Mutating a minibinder against a bivalve phosphatase

The target is a dual specificity protein phosphatase from Pteriomorphia, a group of bivalves, and the sequence used may be just one domain of it. The binding site consists mostly of loops, which present a mix of aromatic, aliphatic and charged side chains to a helical minibinder of 64 residues. All structures and binding effects here are computational predictions, with no experimental measurements behind them.

Target sequence: MYEEVKDYLNTKRQEVDKSRKKPVGAQPSPWAFVPGEPKENFNEVYPGILLGNHFIAKNKEELKRKNVTHVVNCAQGTKFNQISTDEGYFSDTDIKFLGLQALDIARFPMNKFFQPAADFIEEALANKGVVYVHCMSGMSRSGAIVLSYLMIKRGMSVMDAVKLVRDKREIFPNDGFLKQLCELDQQLQQQR

Starting binder: MSEFQETLIKIALLSLDELIERQKKAKKYFKEYGPPGEEGKKQAKELLEAFKKMIKEYDEMFNQ

Structure prediction before any mutation:
């Protein structure tokens, strides 16, 4: 299952990379070593779930304009590639907050967050709320959390969850997170 | 914003695995084609140092 999911995401990334044509006569860029990132700051990937990057994560007025009632910060922290929002940051709002101190490293045990994050998201949607699930780029940590929600609470296979979300936003969880999601899929299938 | 500055911003958002992969690609490119001019030599040095610094920061964060 992991290799099928990885192959699907690689194929989709290659399709996007090929579709990014430069104007005729444009010079090759010597700095084209970096993979593309999603065009939009966030996308609605499932009814009531916004998946996105850090750009609006601290903007309480924009979050309110988008009717966000709940926030999941999947990159909580003060160090490199993290964002320091916490429950206190949102204490002057009605926004409910969940912080996940995750690193975008294949060896990081993201799976310890799957169930508590899925429970938080489901409670929000059951109360007709809107959840903003984010990390820094909105691709890896937050992508893995949204996928785990769809698997745990909506009964989706890992491949079906990946296809549904990837259709809306260019996600690419790191290899360790993909393996952990495939292990979750196997566990959920055994319980059904 | 210059394409170089955009590149520096983008690499700061990468996973550790992606940083390592893209560092290798950058080193291969500069070895094969060279940096573009004298300003490019300075920018290439800054880019490779940024990769090295960020990889080191991930190592320190994980080992705490």
């Amino acid at each position: 299952m992991y290799e099928e999911v990885k192959d699907y995401l690689n194929t989709k990334r290659q399709e996007v990379d090929k579709s990014r044509k430069k104007p005729v006569g444009a010079q090759p860029s010597p700095w084209a070593f970096v993979p593309g990132e999603p065009k939009e700051n966030f996308n609605e990937v499932y009814p009531g779930i916004l998946l996105g990057n850090h750009f609006i994560a601290k903007n309480k007025e924009e979050l309110k304009r988008k009717n966000v009632t709940h926030v999941v910060n999947c990159a909580q922290g003060t160090k490199f590639n993290q964002i320091s929002t916490d429950e206190g940051y949102f204490s002057d709002t009605d926004i409910k907050f969940l912080g996940l101190q995750a690193l975008d490293i294949a060896r990081f045990p993201m799976n310890k967050f799957f169930q508590p994050a899925a429970d938080f998201i489901e409670e929000a949607l059951a109360n007709k709320g809107v959840v903003y699930v984010h990390c820094m780029s909105g691709m890896s940590r937050s992508g893995a959390i949204v996928l785990s929600y769809l698997m745990i609470k909506r009964g989706m296979s890992v491949m079906d969850a990946v296809k549904l979300v990837r259709d809306k936003r260019e996600i690419f969880p790191n290899d360790g997170f993909l393996k952990q999601l495939c292990e979750l899929d196997q566990q959920l299938q055994q319980q059904r | 914003m210059s394409e170089f500055q955009e590149t520096l911003i983008k690499i700061a958002l990468l996973s550790l695995d992606e940083l390592i992969e893209r560092q290798k690609k950058a080193k291969k490119y500069f070895k094969e084609y060279g940096p573009p001019g004298e300003e490019g030599k300075k920018q290439a040095k800054e880019l490779l140092e940024a990769f090295k610094k960020m990889i080191k920061e991930y190592d320190e964060m994980f080992n705490q």

Each candidate is made from the best design so far and compared with it. Residues belong to the binder unless identified as the target's.

The first candidate carries Y58H, in helix 3, where the tyrosine packs against target F80 and I105 and hydrogen bonds to target N81. The result is a large predicted loss, with no reliable binding pose. Histidine is shorter and more polar, so it probably cannot both cover the hydrophobic neighbors and reach the hydrogen bond.

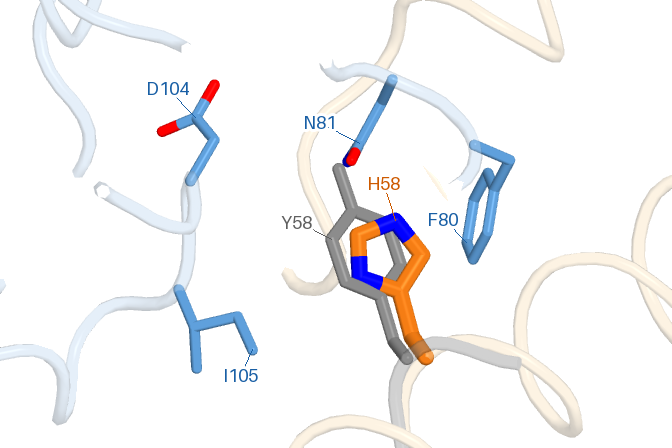
Y58H beside target F80, N81 and I105, with the old side chain gray, the new one orange and target residues blue. The close-ups each come from a single predicted structure, whose polar contacts are dashed; only those that persist from model to model count as bonds in the text.

E3I changes a glutamate in helix 1 that hydrogen bonds to target S29 and rests on target W31. The ranking is essentially unchanged, and E3 stays. Isoleucine keeps the tryptophan contact but gives up the hydrogen bond, while T7 stops packing on that ring. The bond seems dispensable, or is offset by a more hydrophobic side chain.

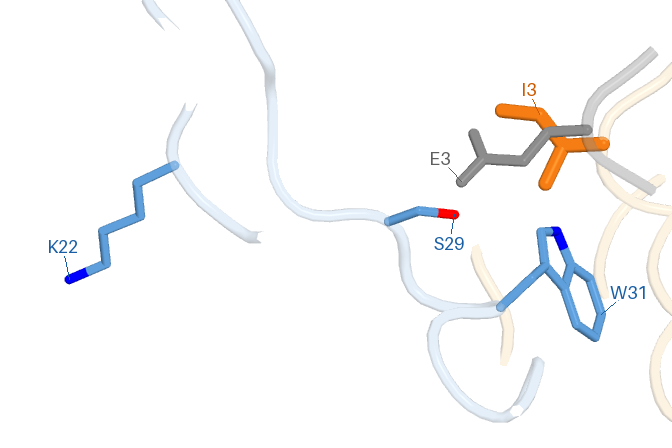
E3I near target S29 and W31.

In helix 2, E18D shortens a side chain that forms a salt bridge with target R13 and lies against target P35. This candidate ranks worse. Aspartate holds neither contact, and T7 again loses its packing on target W31. Since the charge is the same, reach is the likely problem.

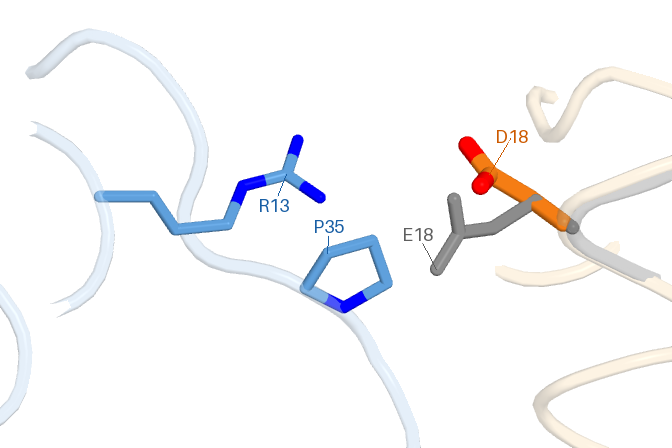
E18D with target R13 and P35.

S15R, K25Y and Y58W come together. Loop residue S15 sits against target D104, K25 grazes target F33, and Y58 contacts target F80, N81 and I105. The calculation strongly disfavors the set and finds no dependable pose. Tryptophan lacks the tyrosine hydroxyl, which fits the histidine result, but the other mutations could also be responsible.

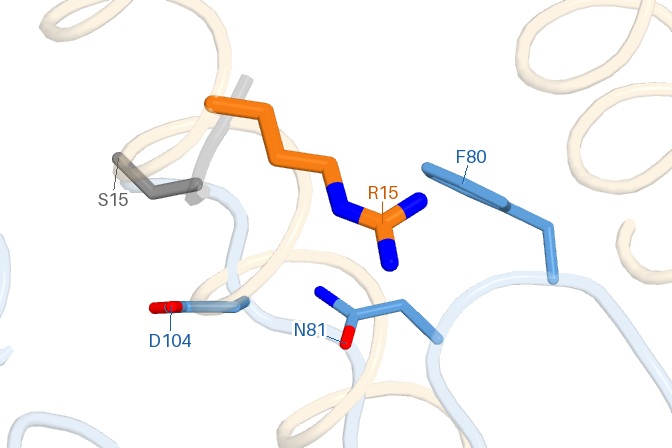
S15R overlaid on the earlier pose, near target F80, N81 and D104.

L13R puts a charge at the end of helix 1, where leucine packs against target M136. It ranks worse, and its placement on the target is uncertain. With no trustworthy contacts to inspect, the cause remains unclear.

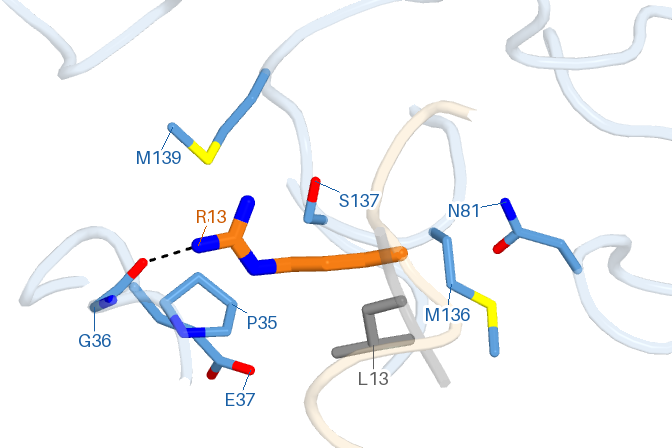
L13R among target P35, E37, N81 and M136.

The next candidate combines A26S, Y29E and E57I. In helix 2, A26 touches target F33 and Y29 covers target P30 and F33, while E57 in helix 3 leans on target F80. A large predicted loss follows, without a credible pose. Polar replacements plausibly suit the proline and phenylalanine surface poorly, though E57I cannot be cleared.

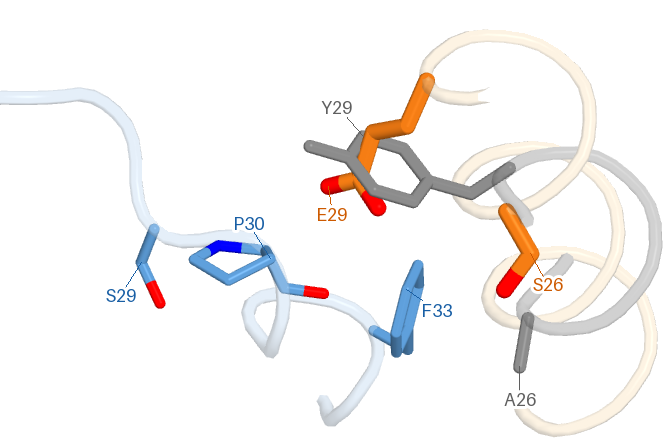
Y29E and A26S overlaid on the earlier pose, beside target P30 and F33.

K10A, I11L and A12G alter consecutive residues of helix 1. K10 packs against target V34, I11 brushes it, and A12 lightly touches target F80 and N81. This combination ranks far worse and yields no convincing complex. Alanine removes most of the lysine's packing surface, and glycine tends to loosen helices, so either could contribute.

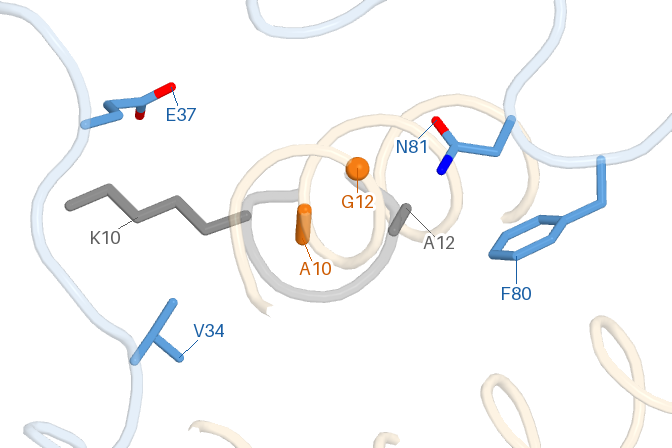
K10A and A12G overlaid on the earlier pose, near target V34, E37, F80 and N81.

K10W changes only the lysine lying on target V34. It is strongly disfavored, and the pose is unreliable. Taken with the alanine variant, this suggests that the position suits a long, flexible, positive side chain, perhaps because target E37 is nearby.

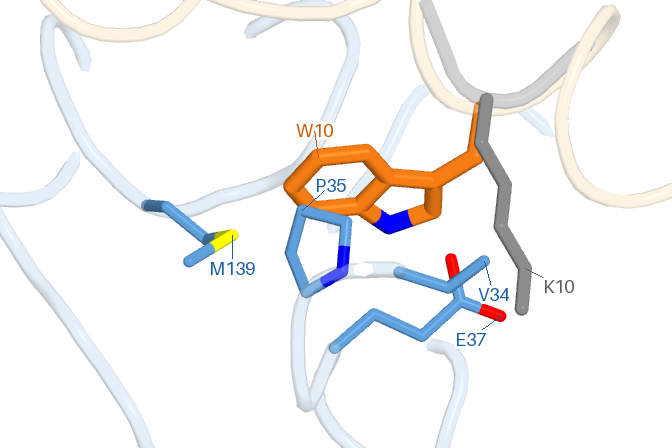
K10W beside target V34, P35 and E37.

F4W, P36H and Q64K are spread along the binder. F4 packs against target W31, loop residue P36 meets target P30, and terminal Q64 hydrogen bonds to target K79. Together they give a predicted loss. W4 only grazes target P30, H36 only grazes target Q27, and K64 has no lasting partner. E3 also loses its bond to target S29, and T7 its bond and packing with target W31. A looser grip around that tryptophan may be the cause, as may placing one lysine near another.

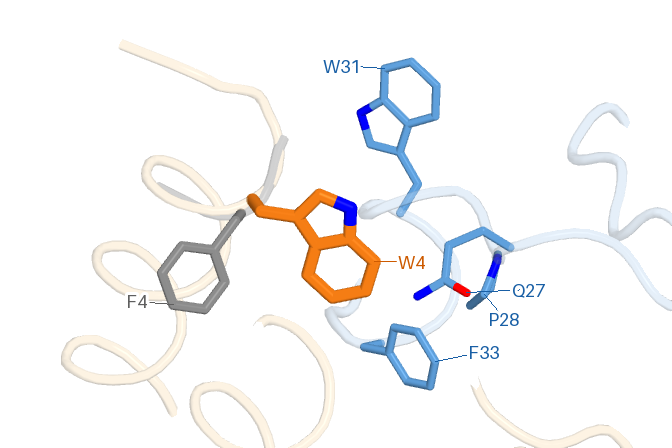
F4W near target Q27, P28, W31 and F33.

L16Q lies at the start of helix 2, where leucine packs against target I105 and makes a backbone-to-backbone hydrogen bond with target D104. The calculation favors it, and it becomes the best design so far. Glutamine preserves both contacts. Elsewhere, D59 gains a salt bridge to target R107, and the L14 backbone loses a hydrogen bond to target N81. The benefit may come from a small shift in how the binder sits, since the local contacts do not explain it.

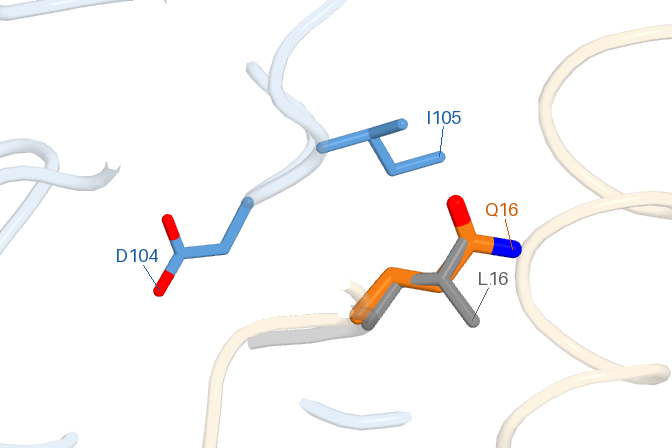
L16Q with target D104 and I105.

F51M, made with Q16 in place, replaces a helix 3 phenylalanine that has no persistent target contact. There is no appreciable predicted change, and it is not kept. Methionine also stays clear of the target, and presumably serves about as well within the binder.

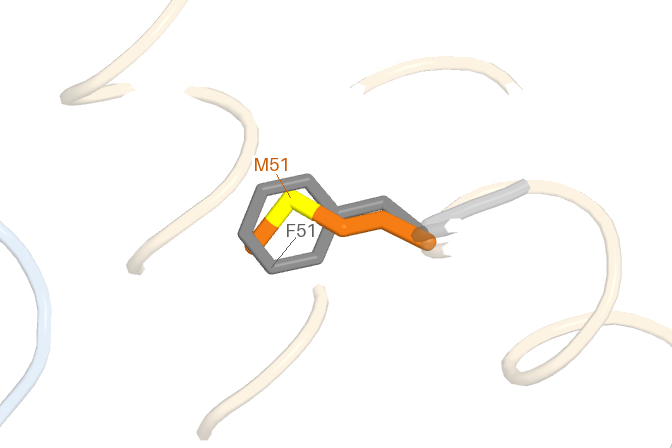
F51M, with no target residue close enough to draw.

Next come D17E, E18D and M61K. D17 lightly touches target A106, N174, D175 and G176, and E18 contacts target R13 and P35. M61, in helix 3, nestles among target K79, F80, Q82 and L103. The candidate ranks far worse, with no well-defined pose. E18D was already unfavorable alone, and a new charge in the partly hydrophobic surroundings of M61 may add to the cost.

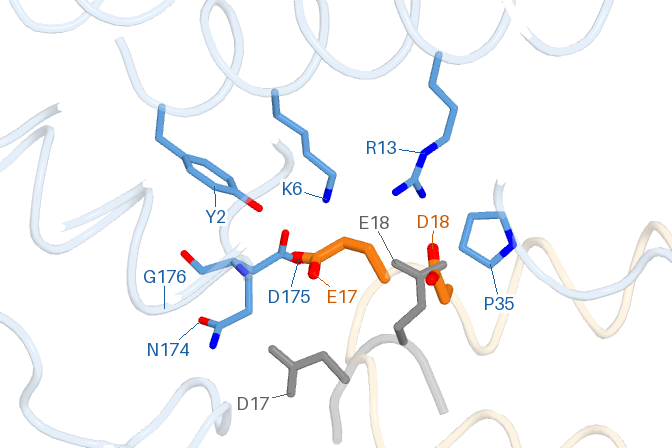
D17E and E18D overlaid on the earlier pose, near target R13, P35, N174 and D175.

R22F, M54N and F62W span helices 2 and 3. R22, although close to the like charge of target R13, hydrogen bonds to the backbone of target F33 and packs against target F33 and P35. M54 touches target F80, and F62 touches target L103 and R107. The predicted loss is large, and no pose can be trusted. Losing the arginine's hydrogen bond, making position 54 polar and enlarging position 62 are all possible causes.

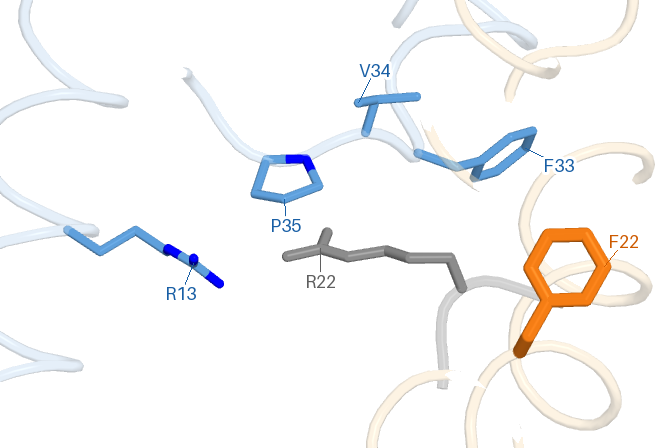
R22F overlaid on the earlier pose, beside target R13, F33 and P35.

A44E replaces a helix 3 alanine that just reaches target W31. The calculation strongly disfavors it and cannot place the binder reliably. There may be little room here for a larger side chain, particularly a charged one.

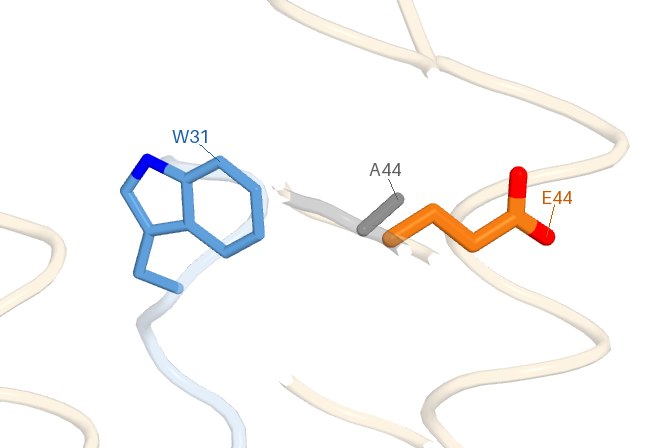
A44E overlaid on the earlier pose, next to target W31.

F4T, L14I and A44I follow. F4 packs against target W31, A44 grazes it, and loop residue L14 rests on target P35. This set ranks far worse and has no dependable pose. Crowding at position 44 would fit the glutamate result too, but the missing aromatic ring or altered branching at position 14 could matter as much.

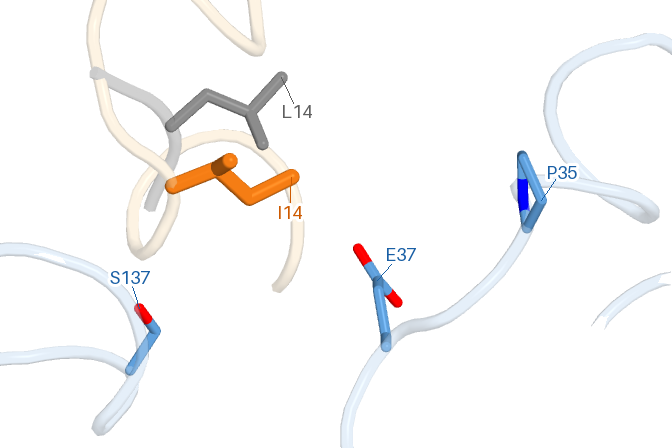
L14I near target P35, E37 and S137.

Another candidate joins L13R, F51M and E57M. L13 packs against target M136, and its backbone now hydrogen bonds to target N81. F51 has no steady target partner, and E57 lies on target F80. The outcome is a large predicted gain, making this the best design so far.

R13 keeps the packing on target M136 and forms a salt bridge with target E37, though its backbone bond is gone. M51 reaches target F33, and M57 offers target F80 a hydrophobic neighbor. K10 now packs against target E37 and Y33 against target P28, Y29 shifts its hydrogen bond from the backbone of target P28 to that of target S29, and P36 leaves target P30. Alone, L13R ranked worse before Q16 was present, and F51M made no difference. The gain may therefore reflect E57M or the combined setting, and no single mutation can claim it.

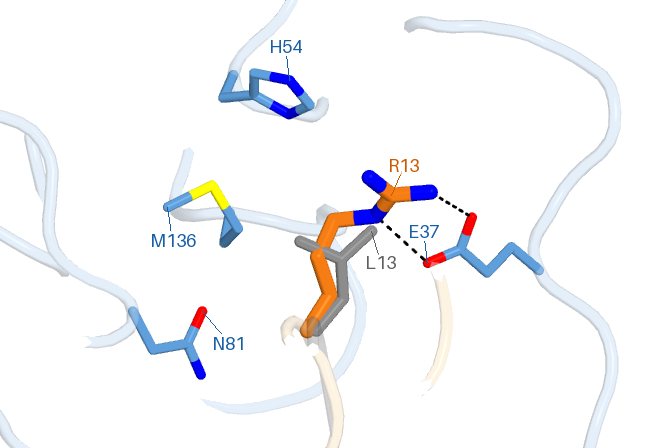
L13R with target E37, H54, N81 and M136.

R13L, Y33N and F62M are made on this new background. R13 contacts target E37 and M136, Y33 in helix 2 covers target P28, and F62 meets target L103, R107 and F108. The calculation disfavors the set. Leucine keeps target M136 but loses the salt bridge, and N33 has no stable contact, while M62 retains its neighbors and adds target I105. Y29 also leaves target F33, and P35 leaves target P30 and W31. The lost salt bridge and thinner packing are plausible, inseparable causes.

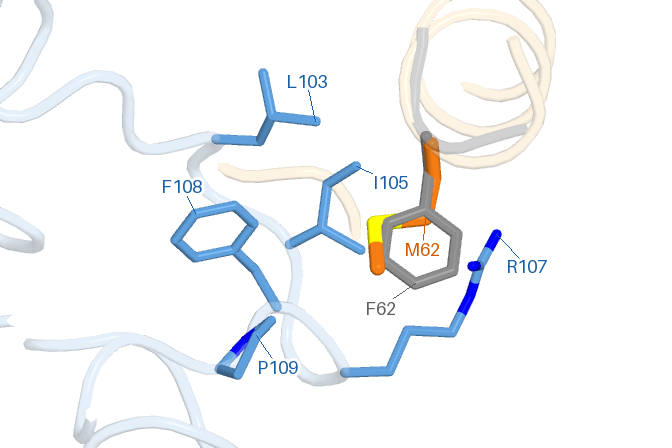
F62M among target L103, I105, R107 and F108.

D59S removes the helix 3 carboxylate that pairs with target R107. It produces a large predicted loss and leaves the pose uncertain. Serine cannot replace that charge, which suggests the salt bridge helps anchor this end of the binder.

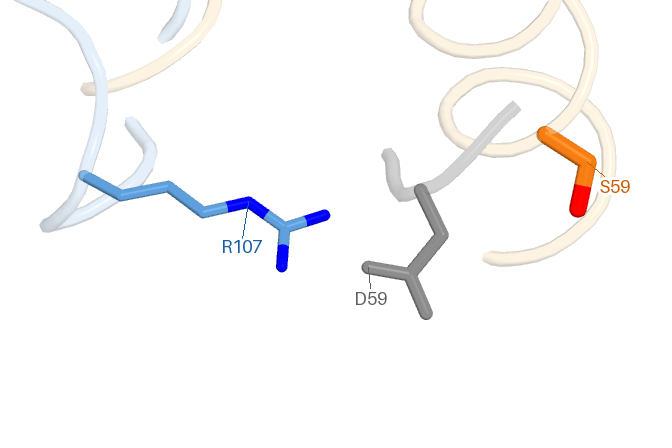
D59S overlaid on the earlier pose, beside target R107.

The best design overall carries L13R, L16Q, F51M and E57M. It ranks far better than the starting binder, and its interface is predicted with confidence.

Final binder: MSEFQETLIKIARLSQDELIERQKKAKKYFKEYGPPGEEGKKQAKELLEAMKKMIKMYDEMFNQ

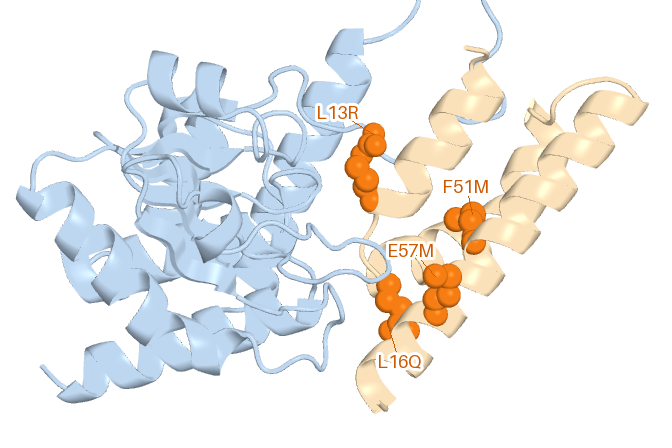
The final complex, with the target pale blue, the binder pale orange and side chains that differ from the start as orange spheres.

For this target, the predictions favor hydrophobic cover over two regions. F4, Y29, F30, L47 and M51 gather around target P30, W31 and F33, while M54, M57, Y58, M61 and F62 cover target F80, L103 and I105. Single mutations give the clearest guidance, supporting tyrosine at 58, lysine at 10, a small alanine at 44 and glutamine at 16, whose backbone pairs with target D104.

The predictions also favor well-placed charges, with a full-length glutamate at 18 for target R13 and aspartate at 59 for target R107. Arginine at 13 pairs with target E37, but is favored only alongside Q16, M51 and M57. Position 3 tolerates isoleucine. The changes to avoid are shortening E18, neutralizing D59, enlarging A44, and putting other rings at 10 or 58. Less certainly, because the evidence comes from grouped mutations, the predictions argue against polar replacements on either hydrophobic surface.